Changing a nanobody against a bacterial PaaI family thioesterase

Target, the PaaI family thioesterase: MSARVPVEFRGQPEPFFALLGFDIDEVQPDFCRMRLPFRPALRTGGEMVHGGAIASLIDSAGVVAVWSNVPPEITRGATASMTVHYLAAAEGVDLVAEARIVRRGRSVVFVDVTVSSPDGEPVAKGTLVYKLSGGSSRQG

Starting nanobody binder, numbered sequentially rather than by an antibody scheme: QVQLQESGGGLVQPGGSLRLSCAASGSVGLIMRMGWYRQPPGKQREWVATITLDDKIYYADSVKGRFAISRDNAKNTVYLQMNDLKPEDTAVYYCNAMQPDRESWGQGTQVTVSS

Modelled complex:
């Protein structure tokens, strides 16, 4: 049985998730599925979903997947790099991102993210290198 | 930012039990894990127990078998059941929540174990 994000823990979303309208569908260890429902504010000057919105979806889904499975001593992290490949235009459609951990090292995590339309057509893909740190860096 | 409120501390005799509660509220967002830390008198704060979003549970060796962490998602509340309490368990107990790259702490609740 997969773990799903409890509605009760989602209170008000983080400001950026609220700004973009991200919905978290599923979180499991080393996995996140996140949706970006289409809104006119997300488009370019035409009908296409803005590449910046797609990149933001990739980054956000990746970060959630990273944090889905970290030990208690890890308390800090940041995206060190991200690469986005735009595979197809997305016109007026919702998007689905699936983030999966490729490799979880002690301090560096490698993440693959795919973005598709709801019917499964590929729209973009990305990779993240995410740095972790923690343990005794926090004062108690 | 998430706000954490602990309750349930107090004075108890050795061998006794207490149940701590930590309620999460405010602008909570996605919480990836919650846990408990404690700060004994004159010592550094130390980790006690953690529960993750997917219900993985971790304990410090010093409390394994005596303490149990649990969660009630409907109430956004995490609990620490402390059994067989010992004088060395005396501390201020703090609730902690971790969102992606953001850590939040409660105010603390005092637990005192003495005869």
């Amino acid at each position: 049985m997969s773990a799903r994000v409890p509605v009760e823990f989602r209170g008000q979303p983080e400001p950026f998730f609220a700004l973009l309208g991200f919905d978290i569908d599923e979180v499991q260890p080393d996995f996140c599925r996140m949706r970006l429902p289409f809104r006119p504010a997300l488009r370019t000057g035409g009908e296409m979903v803005h590449g910046g919105a797609i990149a933001s979806l990739i980054d956000s889904a990746g970060v959630v997947a990273v944090w889905s499975n970290v030990p208690p001593e890890i308390t800090r992290g940041a995206t060190a790099s991200m690469t986005v490949h735009y595979l197809a235009a997305a016109e007026g459609v919702d998007l689905v991102a699936e983030a999966r951990i490729v490799r979880r090292g002690r301090s560096v995590v490698f993440v693959d993210v795919t973005v598709s339309s709801p019917d499964g057509e590929p729209v973009a893909k990305g990779t993240l290198v995410y740095k972790l740190s923690g343990g005794s860096s926090r004062q108690g | 930012q998430v706000q954490l409120q602990e309750s349930g501390g107090g004075l108890v005799q050795p061998g006794g039990s207490l149940r701590l509660s930590c309620a999460a509220s405010g602008s909570v967002g996605l919480i990836m894990r919650m846990g408990w830390y404690r700060q004994p008198p004159g010592k550094q704060r130390e980790w006690v127990a953690t529960i993750t979003l997917d219900d993985k549970i971790y304990y410090a060796d010093s409390v394994k078998g005596r303490f149990a962490i649990s969660r009630d998602n409907a109430k956004n509340t995490v609990y620490l059941q402390m059994n067989d309490l010992k004088p060395e368990d005396t501390a201020v107990y703090y609730c902690n929540a971790m969102q992606p790259d953001r850590e939040s702490w409660g105010q603390g609740t005092q637990v005192t174990v003495s005869s």

All structures and effects on binding here come from prediction, not from laboratory measurement.

Problem. Judge the candidate changing binder leucine 53 to proline and aspartate 54 to leucine: does predicted binding drop?

Solution. Yes, it drops. In the parent, these CDR2 residues lie against target Pro6, Val27 and Pro29. The candidate has no reliable modelled pose, so neither change can be singled out. The starting design remains the parent.

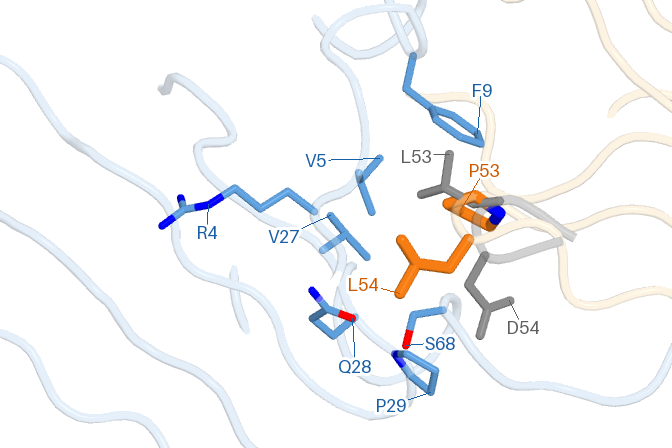
Leucine 53 to proline and aspartate 54 to leucine near target Val27 and Pro29, with old side chains gray, new ones orange and target residues blue. Dashes in these pictures mark polar contacts in a single prediction; the text goes by what most predictions agree on, which may be fewer bonds.

Problem. What would you expect from changing leucine 53 to isoleucine and aspartate 101 to asparagine?

Solution. Expect stronger binding, probably. Binder residue 53 trades target Pro6 and Val27 for Val5 and Phe9, and binder Ile31 gains a backbone hydrogen bond with that phenylalanine. In CDR3, Asn101 keeps aspartate's hydrogen bond to the target's Gly77 backbone, without the charge. Either change could be responsible, and both enter the new parent.

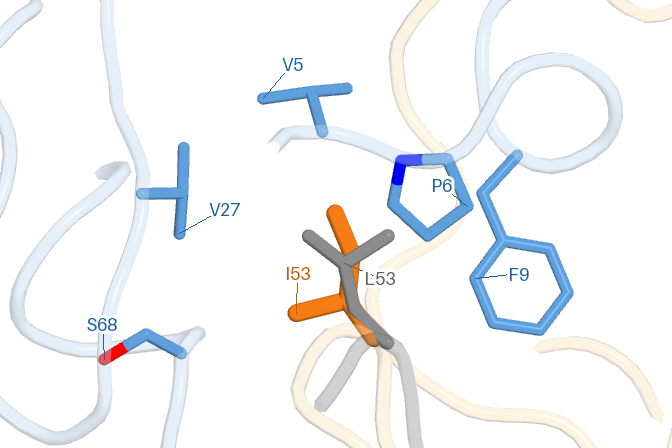
Leucine 53 to isoleucine near target Val5 and Phe9.

Problem. Only candidates predicted to improve binding qualify. Does glycine 29 to asparagine?

Solution. It doesn't; predicted binding is flat. This CDR1 position gives up a backbone hydrogen bond with target Gln12, instead touching target Glu8 and Pro13 and bonding to the Glu14 backbone. The pose shifts, and gains seem to offset losses. The parent stays.

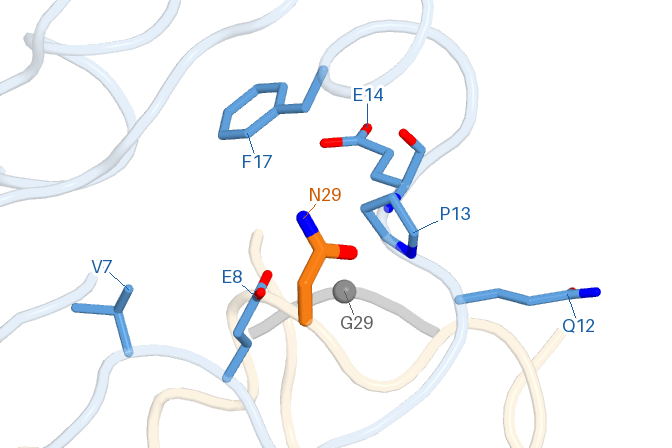
Glycine 29 to asparagine near target Gln12, Pro13 and Glu14.

Problem. Imagine the parent with methionine 32 changed to phenylalanine and arginine 33 to glutamine. How would affinity compare?

Solution. Predicted affinity is lower. In the parent's CDR1, Met32 rests on target Trp67 and Ser68, while Arg33 hydrogen-bonds to the target backbone at Pro71, Pro72 and Ile74. No dependable pose emerges to show what replaces these contacts, and the pair is dropped.

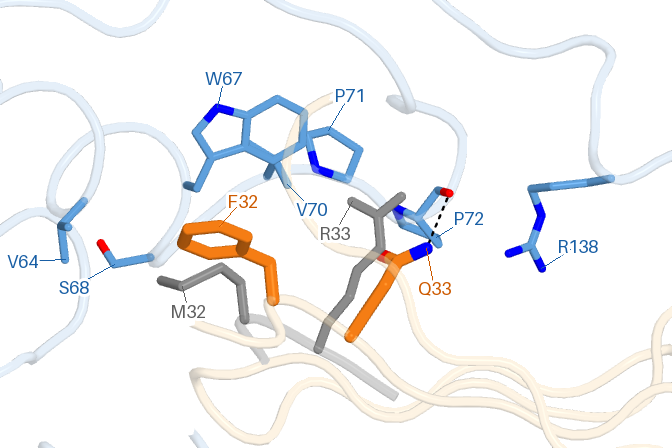
Methionine 32 to phenylalanine and arginine 33 to glutamine near target Trp67 and Pro72.

Problem. Judge asparagine 101 to leucine: does predicted binding drop?

Solution. Yes, sharply, leaving no trustworthy pose. A leucine side chain cannot hydrogen-bond to the target's Gly77 backbone, which suggests that this spot needs a polar group. Asn101 stays.

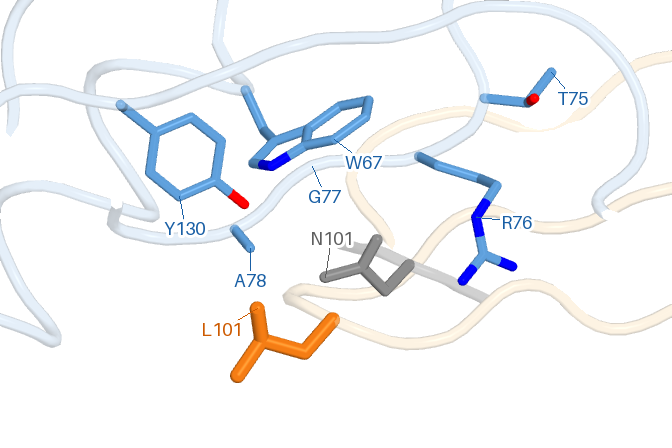
Asparagine 101 to leucine near target Arg76 and Gly77.

Problem. What would you expect from serine 27 to tyrosine?

Solution. Expect roughly unchanged binding. This CDR1 residue keeps its backbone bond with target Gln12, adds packing on target Arg10 and Gly11, and bonds to the target backbone at Glu8 and Arg10. The contacts do not explain why these additions bring no gain. The parent stays.

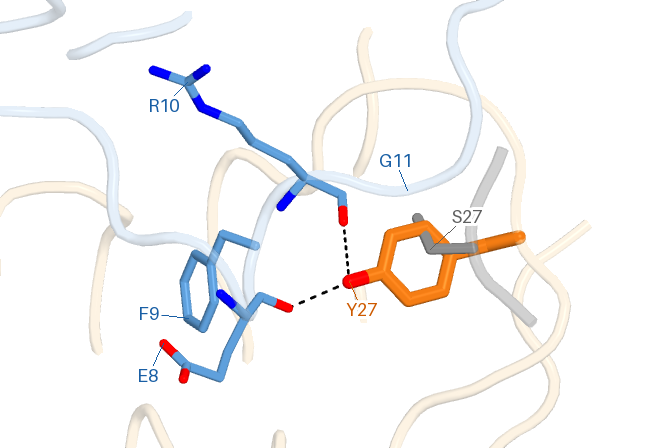
Serine 27 to tyrosine near target Glu8, Arg10 and Gly11.

Problem. Does isoleucine 31 to valine, with asparagine 101 to aspartate, qualify as an improvement?

Solution. It doesn't; predicted binding goes down. The shorter Val31 in CDR1 only grazes target Phe9, losing isoleucine's packing and backbone bond. Asp101 still touches target Gly77 but lacks the hydrogen bond, although it made one in the starting design. Either loss may matter, and neither change is kept.

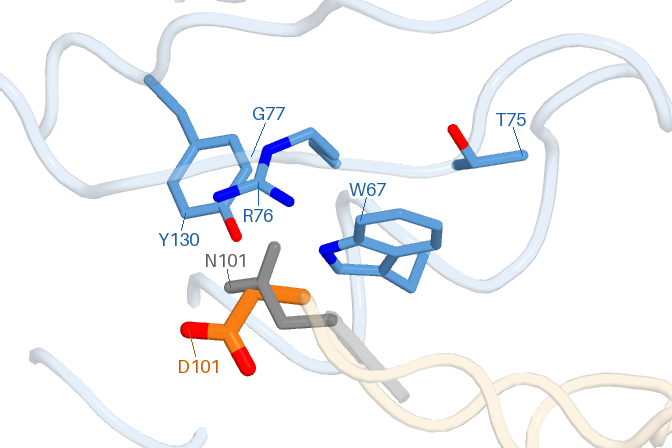
Asparagine 101 to aspartate near target Arg76 and Gly77.

Problem. Imagine a candidate differing only by methionine 32 to isoleucine. How would affinity compare?

Solution. Modelled affinity is lower than the parent's. Ile32 still meets target Trp67, but binder residues 27 and 31 lose their backbone bonds to target Gln12 and Phe9. A branched side chain may fit against this target helix less easily than flexible methionine, which stays.

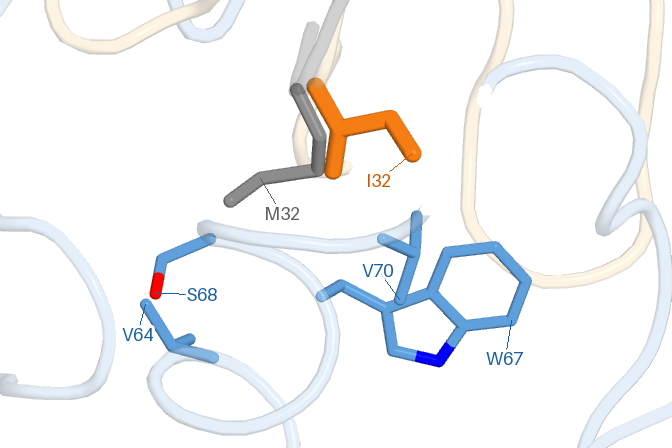
Methionine 32 to isoleucine near target Trp67 and Ser68.

Problem. Judge arginine 33 to histidine: does predicted binding drop?

Solution. Yes, it drops. Histidine merely brushes target Pro72 and Ile74, losing arginine's hydrogen bonds to that loop. Its short, rigid ring may be poorly placed to reach the backbone. Arg33 stays.

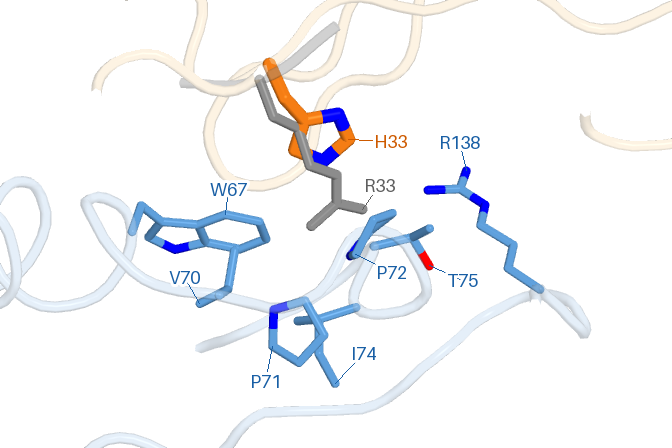
Arginine 33 to histidine near target Pro72 and Ile74.

Problem. What would you expect from aspartate 54 to threonine?

Solution. Expect much stronger binding, probably. Aspartate touched only target Pro29, whereas threonine fits against target Val27, Gln28 and Pro29 and hydrogen-bonds to the Ser68 backbone. Binder Tyr58 also settles onto target Pro71 and Pro72. A small, neutral side chain with both methyl and hydroxyl groups seems to suit this partly nonpolar patch. Thr54 joins the parent.

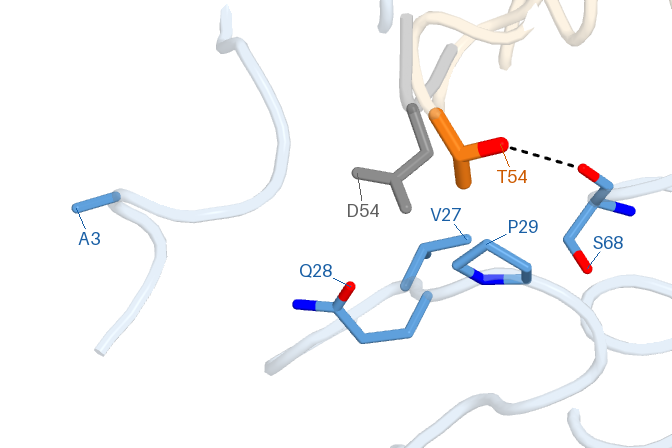
Aspartate 54 to threonine near target Val27, Gln28, Pro29 and Ser68.

Problem. Does glycine 29 to phenylalanine, with methionine 98 to valine, qualify as an improvement?

Solution. It doesn't; predicted binding falls steeply. Phe29 lies against target Glu8, Gln12, Pro13 and Phe17, but binder residues 27 and 29 lose their backbone bonds to Gln12. In CDR3, Val98 keeps target Trp67 and loses Thr75. This candidate alone cannot apportion the cost, and it is discarded.

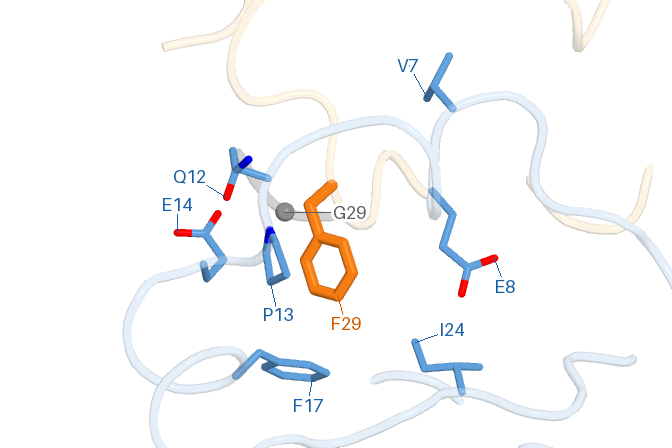
Glycine 29 to phenylalanine near target Gln12, Pro13 and Phe17.

Problem. Imagine the parent with arginine 33 changed to glycine and glutamine 99 to lysine. How would affinity compare?

Solution. Predicted affinity is far lower. Glycine has no side chain to reach the target's Pro71 to Ile74 loop, and Lys99 in CDR3 loses glutamine's faint touch on target Trp67. The lost arginine bonds are a plausible cause, but the changes are not separated. Neither is kept.

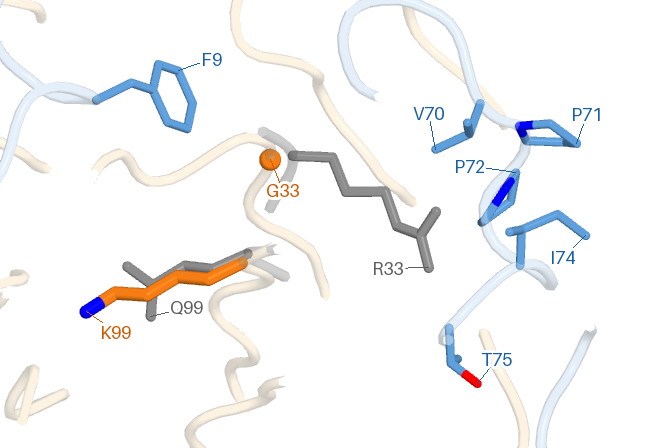
Arginine 33 to glycine and glutamine 99 to lysine near target Pro71, Pro72 and Ile74.

Problem. Judge arginine 33 to lysine together with proline 100 to serine: does predicted binding drop?

Solution. Yes, by a wide margin. Lysine preserves arginine's bonds to the target backbone, while Ser100 in CDR3 loses proline's packing on target Val63 and Trp67. That points toward the missing nonpolar ring, though lysine may contribute. The parent stays.

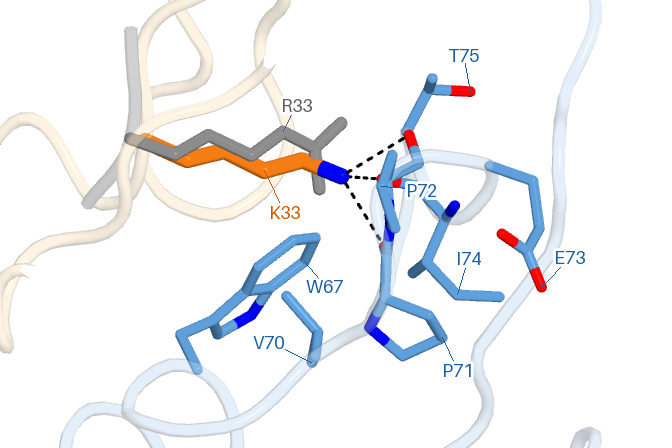
Arginine 33 to lysine near target Pro71, Pro72 and Ile74.

Problem. What would you expect from methionine 98 to valine alone?

Solution. Expect weaker binding, likely. Methionine spans target Trp67 and Thr75, while valine, apparently too short, reaches only Trp67. The fall is smaller than when Phe29 accompanied it, suggesting that the phenylalanine carried its own cost. Met98 stays.

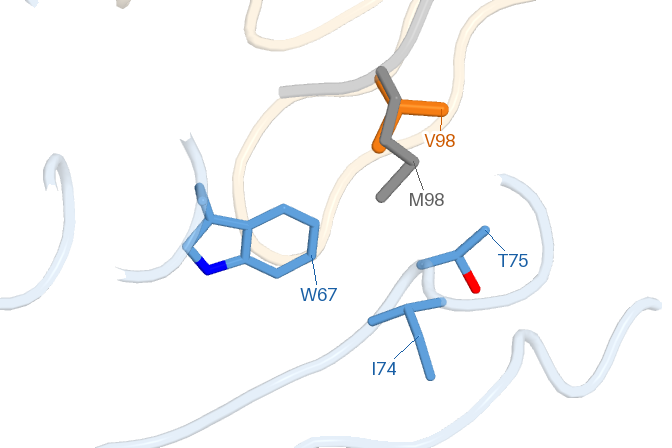
Methionine 98 to valine near target Trp67 and Thr75.

Problem. Does leucine 30 to glutamate qualify as an improvement?

Solution. It doesn't; predicted binding goes down. This CDR1 residue leaves target Arg10 for Pro13, Glu14 and Phe17. It bonds to the backbone of target Glu14 but sits near that residue's negative charge, and repulsion may outweigh the new contacts. Leu30 stays.

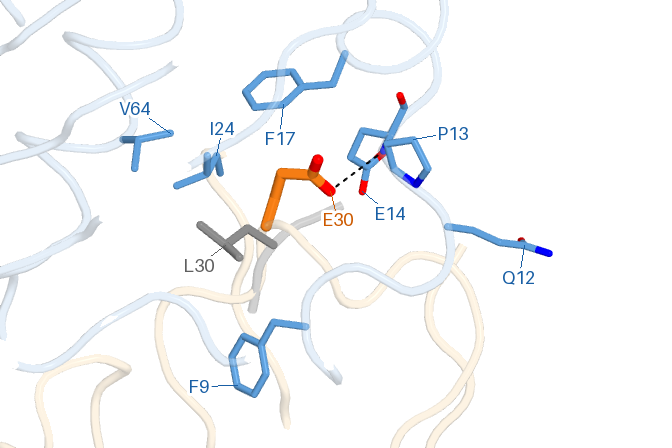
Leucine 30 to glutamate near target Pro13, Glu14 and Phe17.

Problem. Imagine changing both glycine 29 and methionine 32 to phenylalanine. How would affinity compare?

Solution. Computed affinity is lower. Phe29 meets target Pro13, Glu14 and Phe17, and Phe32 adds target Val64 to Trp67. However, the backbone bonds from binder residues 27 and 29 to target Gln12 disappear, and binder Pro100 leaves target Val63. The added bulk may displace useful contacts, with neither ring's share isolated. The parent stays.

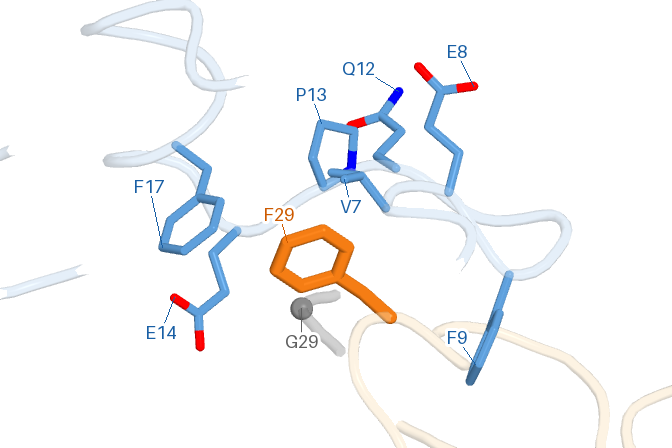
Glycine 29 to phenylalanine near target Pro13, Glu14 and Phe17.

Problem. Judge serine 27 to glutamine: does predicted binding drop?

Solution. No, it climbs. Glutamine lies along target Gln12 and Pro15, and the pose shifts. Binder Gly26 takes over the backbone bond with Gln12, while binder Val28 gains packing on target Phe9 and Gly11. The benefit may come from this reseating of CDR1, since tyrosine's extra contacts brought none. Gln27 joins the parent.

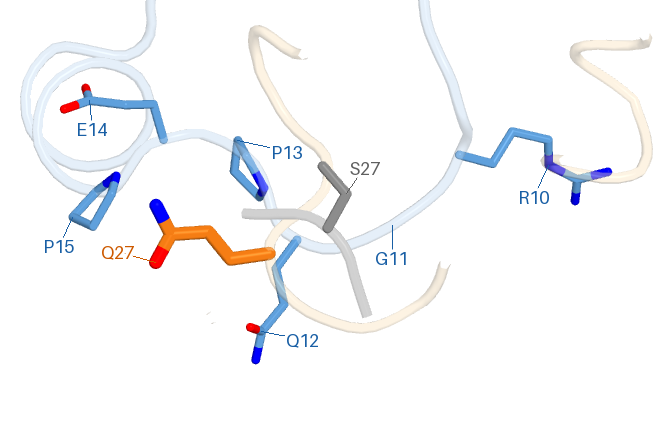
Serine 27 to glutamine near target Gln12 and Pro15.

Problem. What would you expect from arginine 33 to glutamine alone?

Solution. Expect roughly unchanged binding. Glutamine exchanges arginine's bonds for one to the target's Val70 backbone. Binder Thr54 loses its bond to target Ser68, but target Arg138 gains a hydrogen bond with binder Tyr37 and a salt bridge with binder Glu103, which may compensate. Arginine is thus replaceable in this parent, though the change is not adopted.

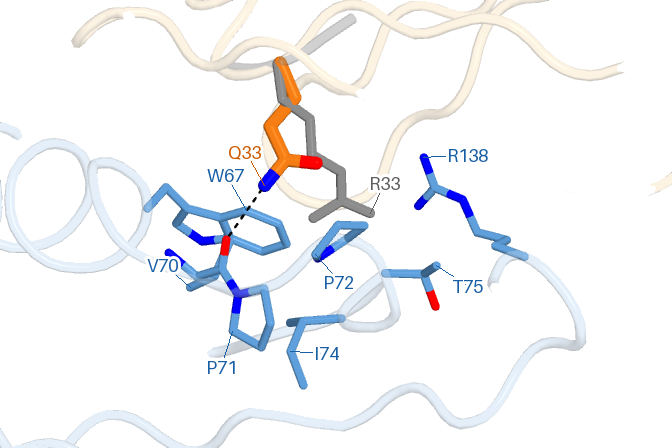
Arginine 33 to glutamine near target Val70, Pro72 and Arg138.

The best design carries serine 27 to glutamine, leucine 53 to isoleucine, aspartate 54 to threonine and aspartate 101 to asparagine. It is predicted to bind far better than the start, with a confidently modelled interface.

Final sequence: QVQLQESGGGLVQPGGSLRLSCAASGQVGLIMRMGWYRQPPGKQREWVATITITDKIYYADSVKGRFAISRDNAKNTVYLQMNDLKPEDTAVYYCNAMQPNRESWGQGTQVTVSS

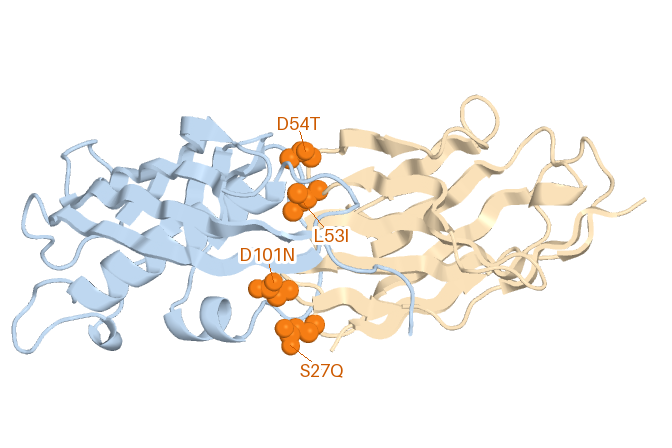
The whole final complex, with the target pale blue, the binder pale orange and side chains that differ from the start as orange spheres.

For this target, the predictions favor a CDR1 that bonds backbone to backbone with target Gln12 and surrounds target Phe9, with glutamine at binder position 27 and isoleucine at 31. They favor flexible or compact nonpolar side chains against target Trp67: methionine at binder positions 32 and 98, and proline at 100.

Elsewhere, they favor side chains that hydrogen-bond to the target backbone. Binder Thr54, the largest single gain, reaches target Ser68 while packing on Val27 to Pro29. Binder Asn101 reaches target Gly77, and arginine or glutamine at binder position 33 reaches the target loop beginning at Val70. Binder Ile53 arrived with Asn101, so its own value is uncertain.

The predictions disfavor leucine at binder position 101, histidine at 33, glutamate at 30, isoleucine at 32 and valine at 98. Phenylalanine at 29 or 32 appeared only in paired changes, all of which lowered predicted binding.